The target is a Thoeris protein ThsB TIR-like domain-containing protein from Alphaproteobacteria.

Target sequence: MTYDVFISHAWSYSERYEGVIRLLDTASQNLPWFSYRDYSVPRNEPIVAPNEAVRVSVLKGKLKEQIRQASCVIVPAGMYVTERFWIQAEIDIALNAFAYPKPIIGIRRRSQQRTPVELEQQANTMVNWNSSSLALAINEVCR

Starting minibinder sequence: SRRAEDERRFRAFLADMREEVREDLARRSADGRLRPLTPAQLRATERQARIRFYAFVLGRPAQ

In silico complex, binder last:
């Protein structure tokens, strides 16, 4: 089964994002039933017309199109703490922008002492930093 | 220059984002669902604004 995923991230240096990708790749290697496609990064560069007004709504529109293609959203808990405004915008899109909410999986490293209450309240499930746990959660929330 | 124009567009984007942050704070205070952003989170929001603008609006790596 191939699962379409969107991973929330800050887009700068994203050790969390690349770490989640490594977990997904490991799951694909070890679990014959699991494969995925990553919609976290736009495939096409946006074309910005000269003199186009640049607003936050344009950025949110690009995020919405990426999330539309996904069946679930993965949120690294540590990134939620440090990048709360931007990650929450992605969660808001996932929960409210479509006919049905996109499921949200929160994921934490074992070194994460506390999971943000706000993330736990909005996520369908929280998982530890483990490839099979992540793959099983994706299978569960996507059907 | 393209760099100068990109920076002008970024500054306009940043002004719009600051207004969005103010509106978000007002909404969440009225709703009570999420706590307001901390000062550290506000600083991080602005630091990340450039990266997100370049990646999602311009489709280019951040400078």
């Amino acid at each position: 089964m191939t699962y379409d995923v969107f991973i929330s991230h800050a887009w700068s240096y994203s050790e969390r994002y690349e770490g989640v990708i490594r977990l997904l790749d490991t799951a694909s290697q070890n679990l014959p039933w699991f494969s995925y496609r990553d919609y976290s990064v736009p495939r096409n560069e946006p074309i910005v017309a000269p003199n186009e007004a640049v607003r936050v709504s344009v950025l949110k529109g690009k995020l919405k199109e990426q999330i539309r293609q996904a069946s679930c959203v993965i949120v690294p808990a540590g990134m939620y703490v440090t990048e709360r405004f931007w990650i929450q915008a992605e969660i808001d899109i996932a929960l409210n922008a479509f006919a049905y909410p996109k499921p949200i999986i929160g994921i934490r490293r074992r070194s994460q002492q506390r999971t943000p209450v706000e993330l736990e309240q909005q996520a369908n499930t929280m998982v530890n930093w483990n490839s099979s746990s992540l793959a099983l959660a994706i299978n569960e929330v996507c059907r | 220059s393209r760099r100068a124009e990109d920076e002008r567009r970024f500054r306009a984007f940043l002004a719009d984002m600051r207004e969005e942050v103010r509106e978000d704070l007002a909404r969440r205070s009225a709703d009570g669902r999420l706590r307001p952003l901390t000062p550290a989170q506000l600083r991080a929001t602005e630091r990340q604004a450039r990266i997100r603008f370049y990646a999602f609006v311009l489709g280019r790596p951040a400078q």

Every structure and outcome here is a computed prediction, with no experiment to confirm it.

## Round 1

Q: Binder Q41 hydrogen-bonds to the target's V81 backbone, A44 grazes target T82 and E83, and F56 rests against target W11, P42, L59 and K62. Would I regret ordering Q41A, A44L and F56M together?

A: Probably; predicted binding worsens. The binder shifts, and although M56 meets target W11, I47, L59 and L63, A41 loses the hydrogen bond and L44 finds no steady partner. Weaker anchoring near target V81 may contribute.

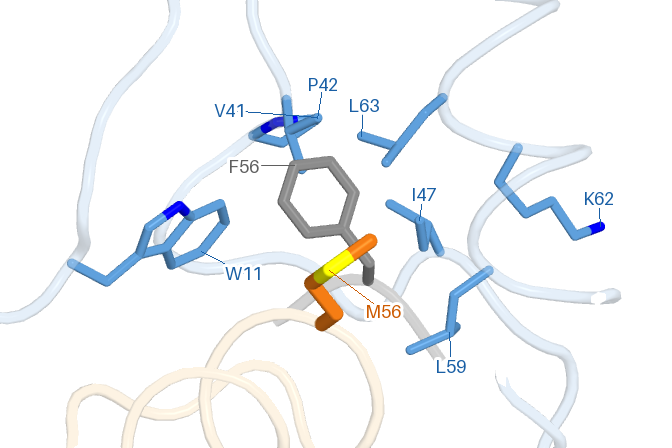
F56M near target W11, I47 and L59, with the old side chain gray, the new orange and target residues blue. Each close-up shows one of several predicted models, with close polar atoms joined by dashes; only those that persist from model to model count as bonds in the text.

## Round 2

Q: Binder F13 lies against target V54, R55, V56 and L59, while R52 touches target W11 and W86 and pairs with E90. Before I order F13Y with R52M, do they hurt binding?

A: No, they are predicted to help, and this becomes the working design. Binder Y13 keeps target V54 and L59, and M52 meets target W11 and L59. Methionine may suit this nonpolar patch, though neither mutation is tested alone.

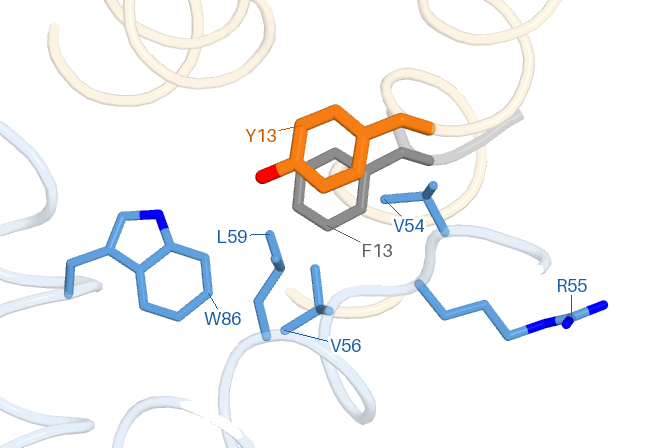
F13Y beside target V54, R55, V56 and L59.

## Round 3

Q: Binder R28 forms a salt bridge with target D92 near like-charged R84, and A55 shares a backbone hydrogen bond with target N44. Is the R28Q, A55R variant worse than the working design?

A: Yes, modelled binding is worse. Binder Q28 touches target Q88, and R55 reaches target Y13 and the W11 backbone. Losing the salt bridge, plus binder F56's contacts with target V41 and R43, may outweigh these gains.

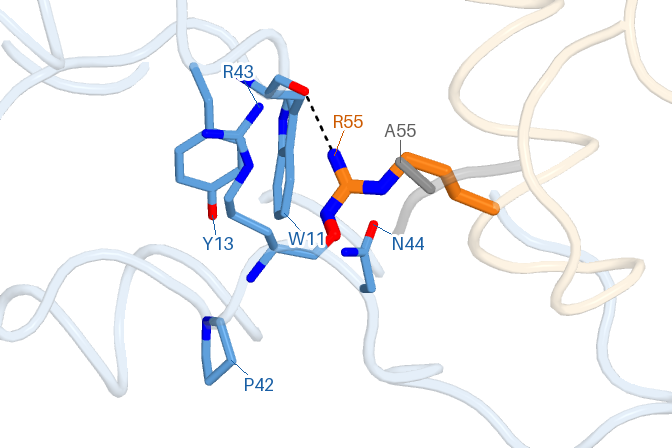
A55R near target W11, Y13 and N44.

## Round 4

Q: Binder R9 skims the target loop around A49, E20 touches target V56 and pairs with K60, and A55 bonds to target N44. Do R9W, E20P and A55G give tighter, looser or unchanged binding?

A: Far looser, by prediction. No reliable pose emerges, so contacts cannot explain it. Proline and glycine may destabilize the binder's helices.

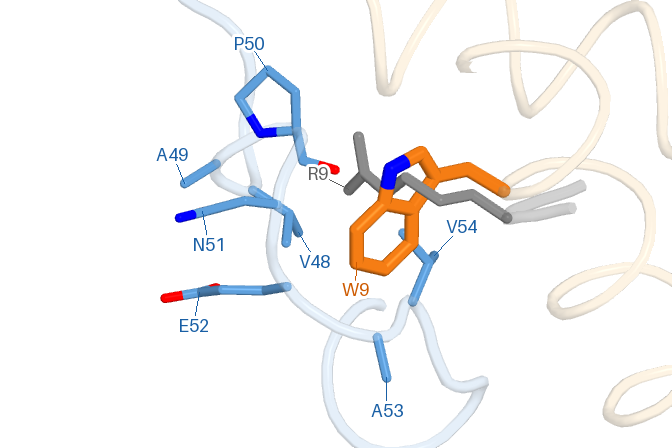
R9W with target A49, P50 and E52.

## Round 5

Q: Binder Q48 hydrogen-bonds to target E83, and F56 contacts target W11, Y13, V41, P42 and R43. Is Q48D with F56L an upgrade?

A: No, it is a predicted sideways move and is not kept. Binder L56 touches target W11, I47 and L59, retaining a backbone bond to I47. Binder D48 sits near like-charged target E83, possibly offsetting any benefit.

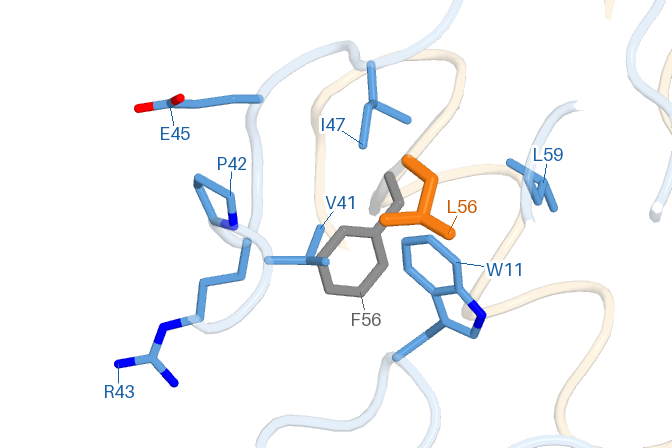
F56L among target W11, I47 and L59.

## Round 6

Q: Binder D24 touches target F85, A44 grazes target T82, and F56 sits against target W11 and its neighbors. Is binding preserved with D24F, A44E and F56L?

A: Preserved and improved, in the prediction, so all three join the working design. Binder F24 spans target R84, F85 and Q88; E44 touches target Y80 and hydrogen-bonds to T82; L56 repeats its round 5 contacts. Broader coverage around target T82 and F85 plausibly helps, though no mutation is isolated.

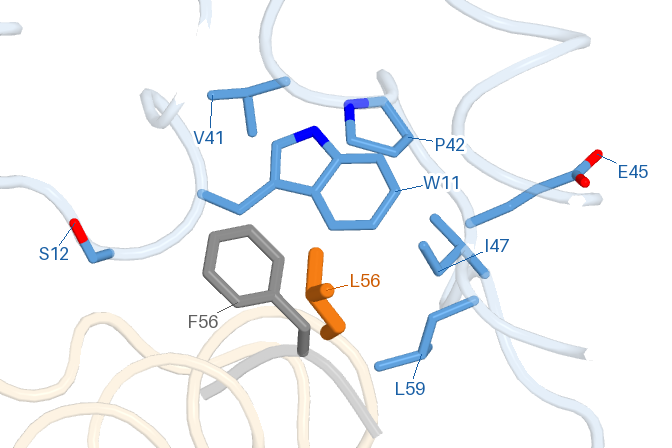
F56L near target W11, V41, I47 and L59.

## Round 7

Q: Binder R9 hydrogen-bonds to the target's E52 backbone, and L25 leans on target V81. Would I regret ordering R9T with L25R?

A: Probably; predicted binding falls sharply. Binder T9 touches target V54 instead, R25 only brushes target V81, and E44 loses its bond to target T82. Threonine may be too short to replace arginine, and a charged residue likely suits valine poorly.

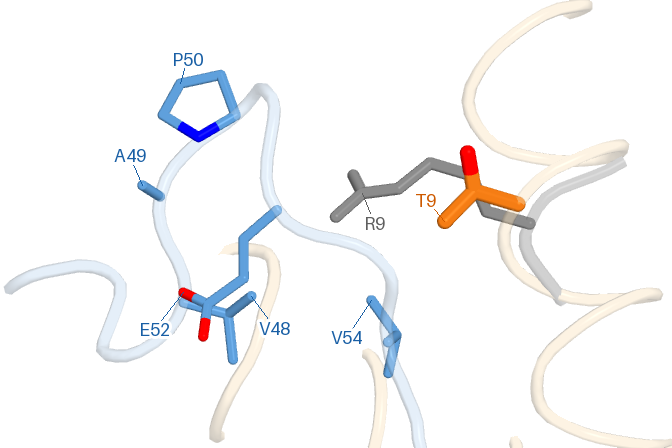
R9T beside target E52 and V54.

## Round 8

Q: Binder Q48 now hydrogen-bonds to target S12 and touches T82, while binder A55 has no steady partner. Before Q48D and A55R go on the order sheet, do they hurt binding?

A: No, they help predicted binding, and both enter the working design. Binder D48 hydrogen-bonds to target H9. Binder R55 lies against target W11 and R43 and bonds to the W11 and E45 backbones. Neither mutation brought improvement in its earlier combination, suggesting that context matters: aspartate now finds a hydrogen-bond partner where it previously faced an acid.

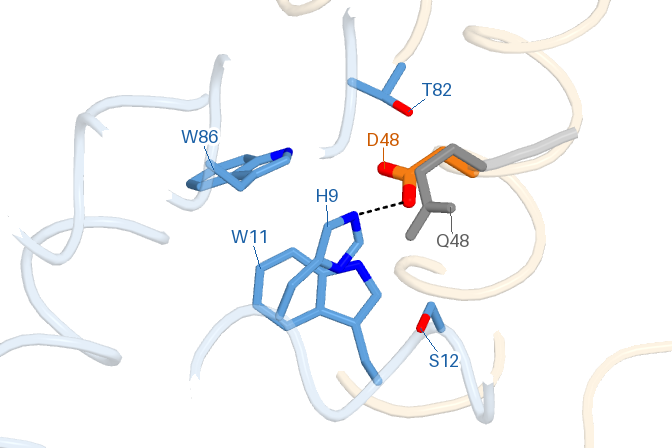
Q48D near target H9, S12 and T82.

## Round 9

Q: Binder E44 covers target Y80 through T82 and bonds to the V81 backbone, while D48 bonds to target H9. Is the E44M, D48S variant worse than the working design?

A: Yes, computed binding is worse. Binder M44 only grazes target T82, and S48 makes no lasting contact. Methionine cannot replace the carboxylate's hydrogen bonding, and serine probably lacks the reach.

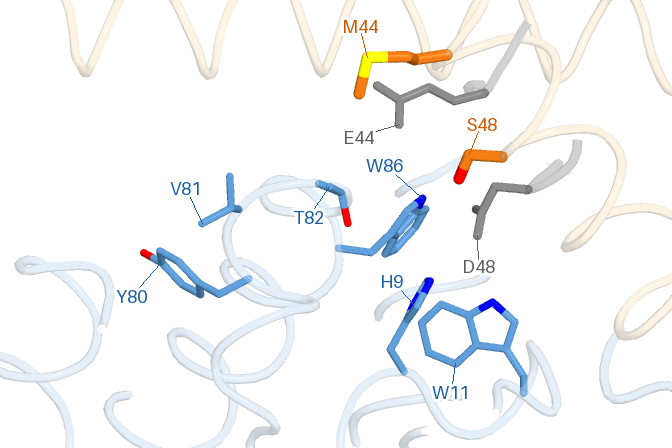
D48S and E44M with target H9, Y80, V81 and T82.

## Round 10

Q: Binder D16 forms a salt bridge with target R55 and bonds to the V56 backbone, while E20 touches target V56 and F85. What is the verdict on D16L with E20L: tighter, looser or the same?

A: Much looser, as modelled, with no dependable pose to inspect. Leucine can replace neither of binder D16's polar interactions, which may contribute.

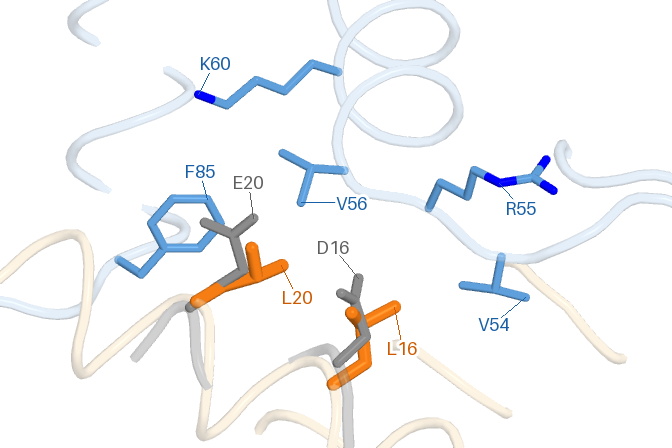
D16L and E20L with target R55, V56 and F85.

## Round 11

Q: Binder R28 brushes target Q88, and Q41 rests on target V81. Is R28Y with Q41R an upgrade?

A: No, it is a large predicted downgrade. Binder Y28 still hardly reaches target Q88, R41 disengages, and R9 loses bonds to target A49 and E52. As in round 7, arginine may fit poorly beside target V81.

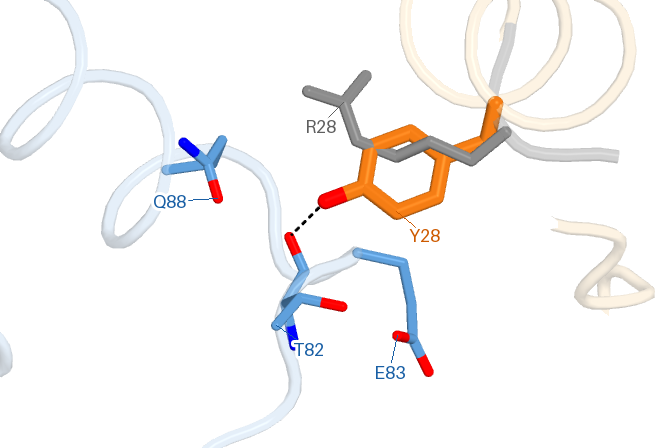
R28Y near target T82, E83 and Q88.

## Round 12

Q: Binder D16 pairs with target R55, V21 touches target V81 and F85, and E44 covers target Y80 through T82. Is binding preserved with D16Y, V21F and E44W?

A: No, predicted binding is greatly reduced, and the binder cannot be placed reliably. Crowding by aromatic rings and loss of the acidic anchors are both possible causes.

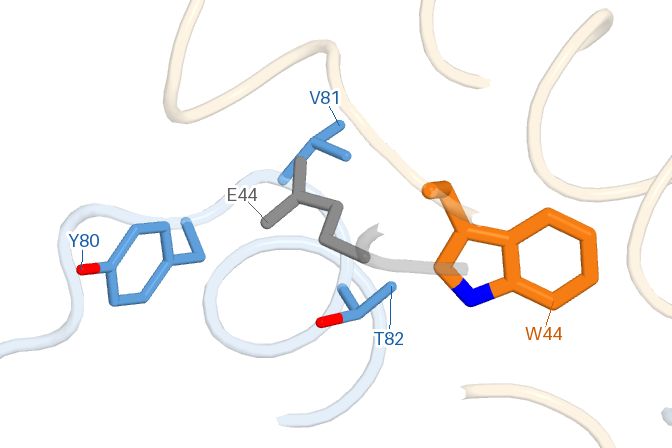
E44W, with the variant laid onto the earlier design's pose, beside target Y80, V81 and T82.

## Round 13

Q: Binder R9 bonds to the target backbone at A49, P50 and E52, V21 touches target V81 and F85, and P61 meets target N44. Would I regret ordering R9D, V21F and P61N?

A: Probably; expected binding is far worse. Binder D9 and N61 lose steady contact, and F21 keeps only target F85. Unlike arginine, aspartate cannot donate hydrogen bonds to backbone carbonyls, which likely explains part of the drop.

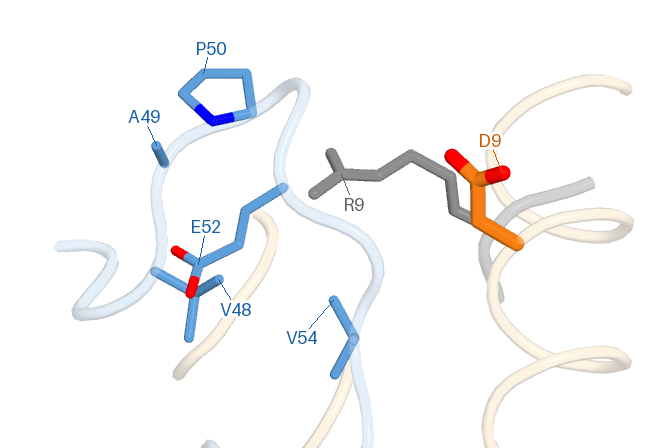
R9D beside target A49, P50 and E52.

## Round 14

Q: Binder E44 covers target Y80 through T82, and G59 skims target N44 through P46. Before I order E44Q with G59S, do they hurt binding?

A: Yes, predicted binding suffers badly. Binder Q44 retains only target Y80, S59 has no steady partner, and D48 loses its bond to target H9. The carboxylate may matter, as may glycine's flexibility in the binder's loop.

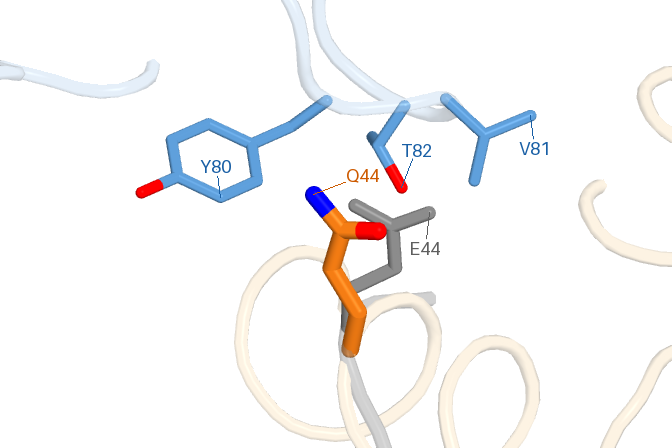
E44Q near target Y80, V81 and T82.

## Round 15

Q: Binder E20 touches target V56 and F85, F24 spans target R84, F85 and Q88, and I51 meets target W11 and S12. Is the E20Q, F24L, I51P variant worse than the working design?

A: Yes, far worse in the model. Binder Q20 keeps the same partners, but L24 holds only target F85, and P51 scarcely reaches target S12. Reduced packing and a proline-distorted second helix are plausible causes.

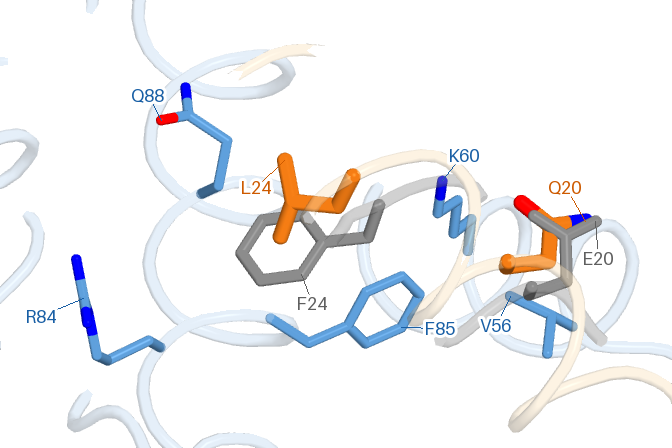
F24L and E20Q with target V56, R84, F85 and Q88.

## Round 16

Q: Binder E20 and V21 both touch target F85, while L56 contacts target W11, V41 and I47 and pairs backbones with I47 and V48. Are E20D, V21T and L56V together tighter, looser or the same?

A: Far looser, by prediction, and the binder moves. Binder D20 gains a salt bridge with target K60, but T21 only grazes target F85, and binder V56 loses target W11 and the backbone pairing. Shorter or more polar side chains may fill these surfaces poorly.

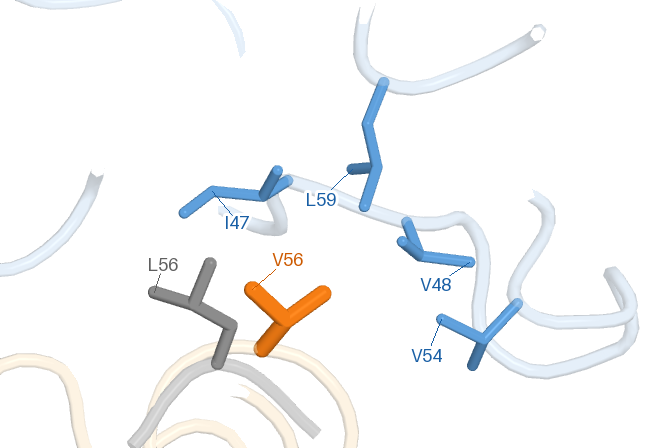
L56V, with the old binder laid onto the new pose, near target I47 and V48.

## Round 17

Q: Binder Y13 rests on target V54 and L59, and L56 on target W11, V41 and I47. Is Y13F with L56I an upgrade?

A: No, it is a steep downgrade in computed binding. Binder F13 adds target R55 and V56. Binder I56 meets target W11, P42, L59 and K62 but loses its backbone bonds, and binder V57 now bonds to target I47. This slipped pairing may be the cost, though either mutation could cause it.

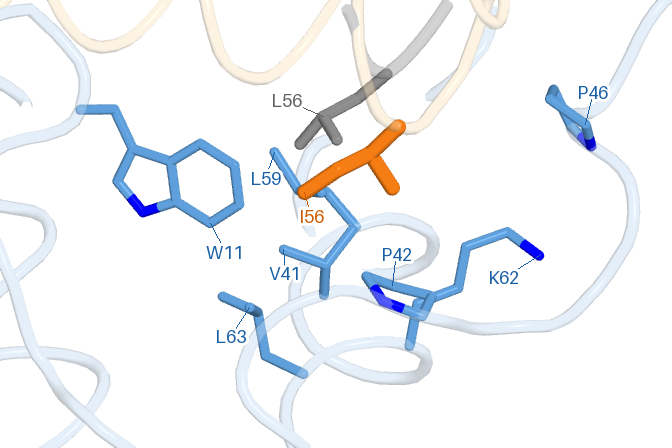
L56I among target W11, P42, L59 and K62.

## Round 18

Q: Binder F24 covers target R84, F85 and Q88, and M52 nestles among target W11, L59 and W86. Is binding preserved with F24E and M52F?

A: No, predicted binding drops greatly, leaving no trustworthy pose. Glutamate may sacrifice aromatic packing, and rigid phenylalanine may not fit where flexible methionine does.

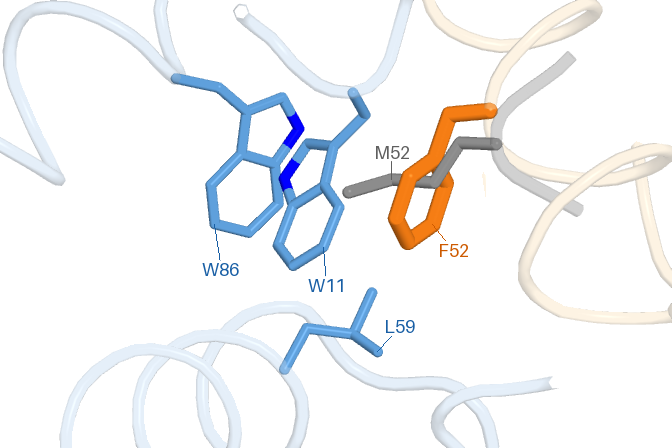
M52F with target W11, L59 and W86.

## What this target wants

The best design comes from round 8 and carries F13Y, D24F, A44E, Q48D, R52M, A55R and F56L. Its interface is confidently modelled, and its predicted binding is far better than the starting design's.

Final sequence: SRRAEDERRFRAYLADMREEVREFLARRSADGRLRPLTPAQLRETERDARIMFYRLVLGRPAQ

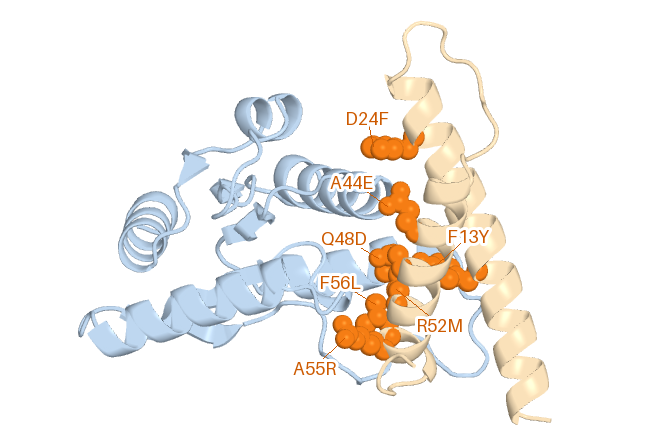
The final complex, with the target pale blue, the binder pale orange and side chains changed from the start as orange spheres.

Because mutations come in groups, individual preferences are inferences. On the binder's first helix, the predictions favor R9 donating hydrogen bonds to the target's A49 loop, Y13 against target V54 and L59, and acidic D16 opposite target R55. Nonpolar binder V21 and L25 and aromatic F24 cover the patch around target V81 and F85.

On the second helix, they favor Q41 beside target V81 and carboxylates at 44 and 48 for the target's V81 backbone and H9. Binder I51, M52, R55 and L56 surround target W11 with nonaromatic packing, while L56 also pairs backbones with target I47 and V48.

The predictions disfavor variants that put proline in the helices, replace R9 or the acidic anchors, bring arginine beside target V81, add aromatic bulk at binder 21 or 52, or place a beta-branched residue at binder 56.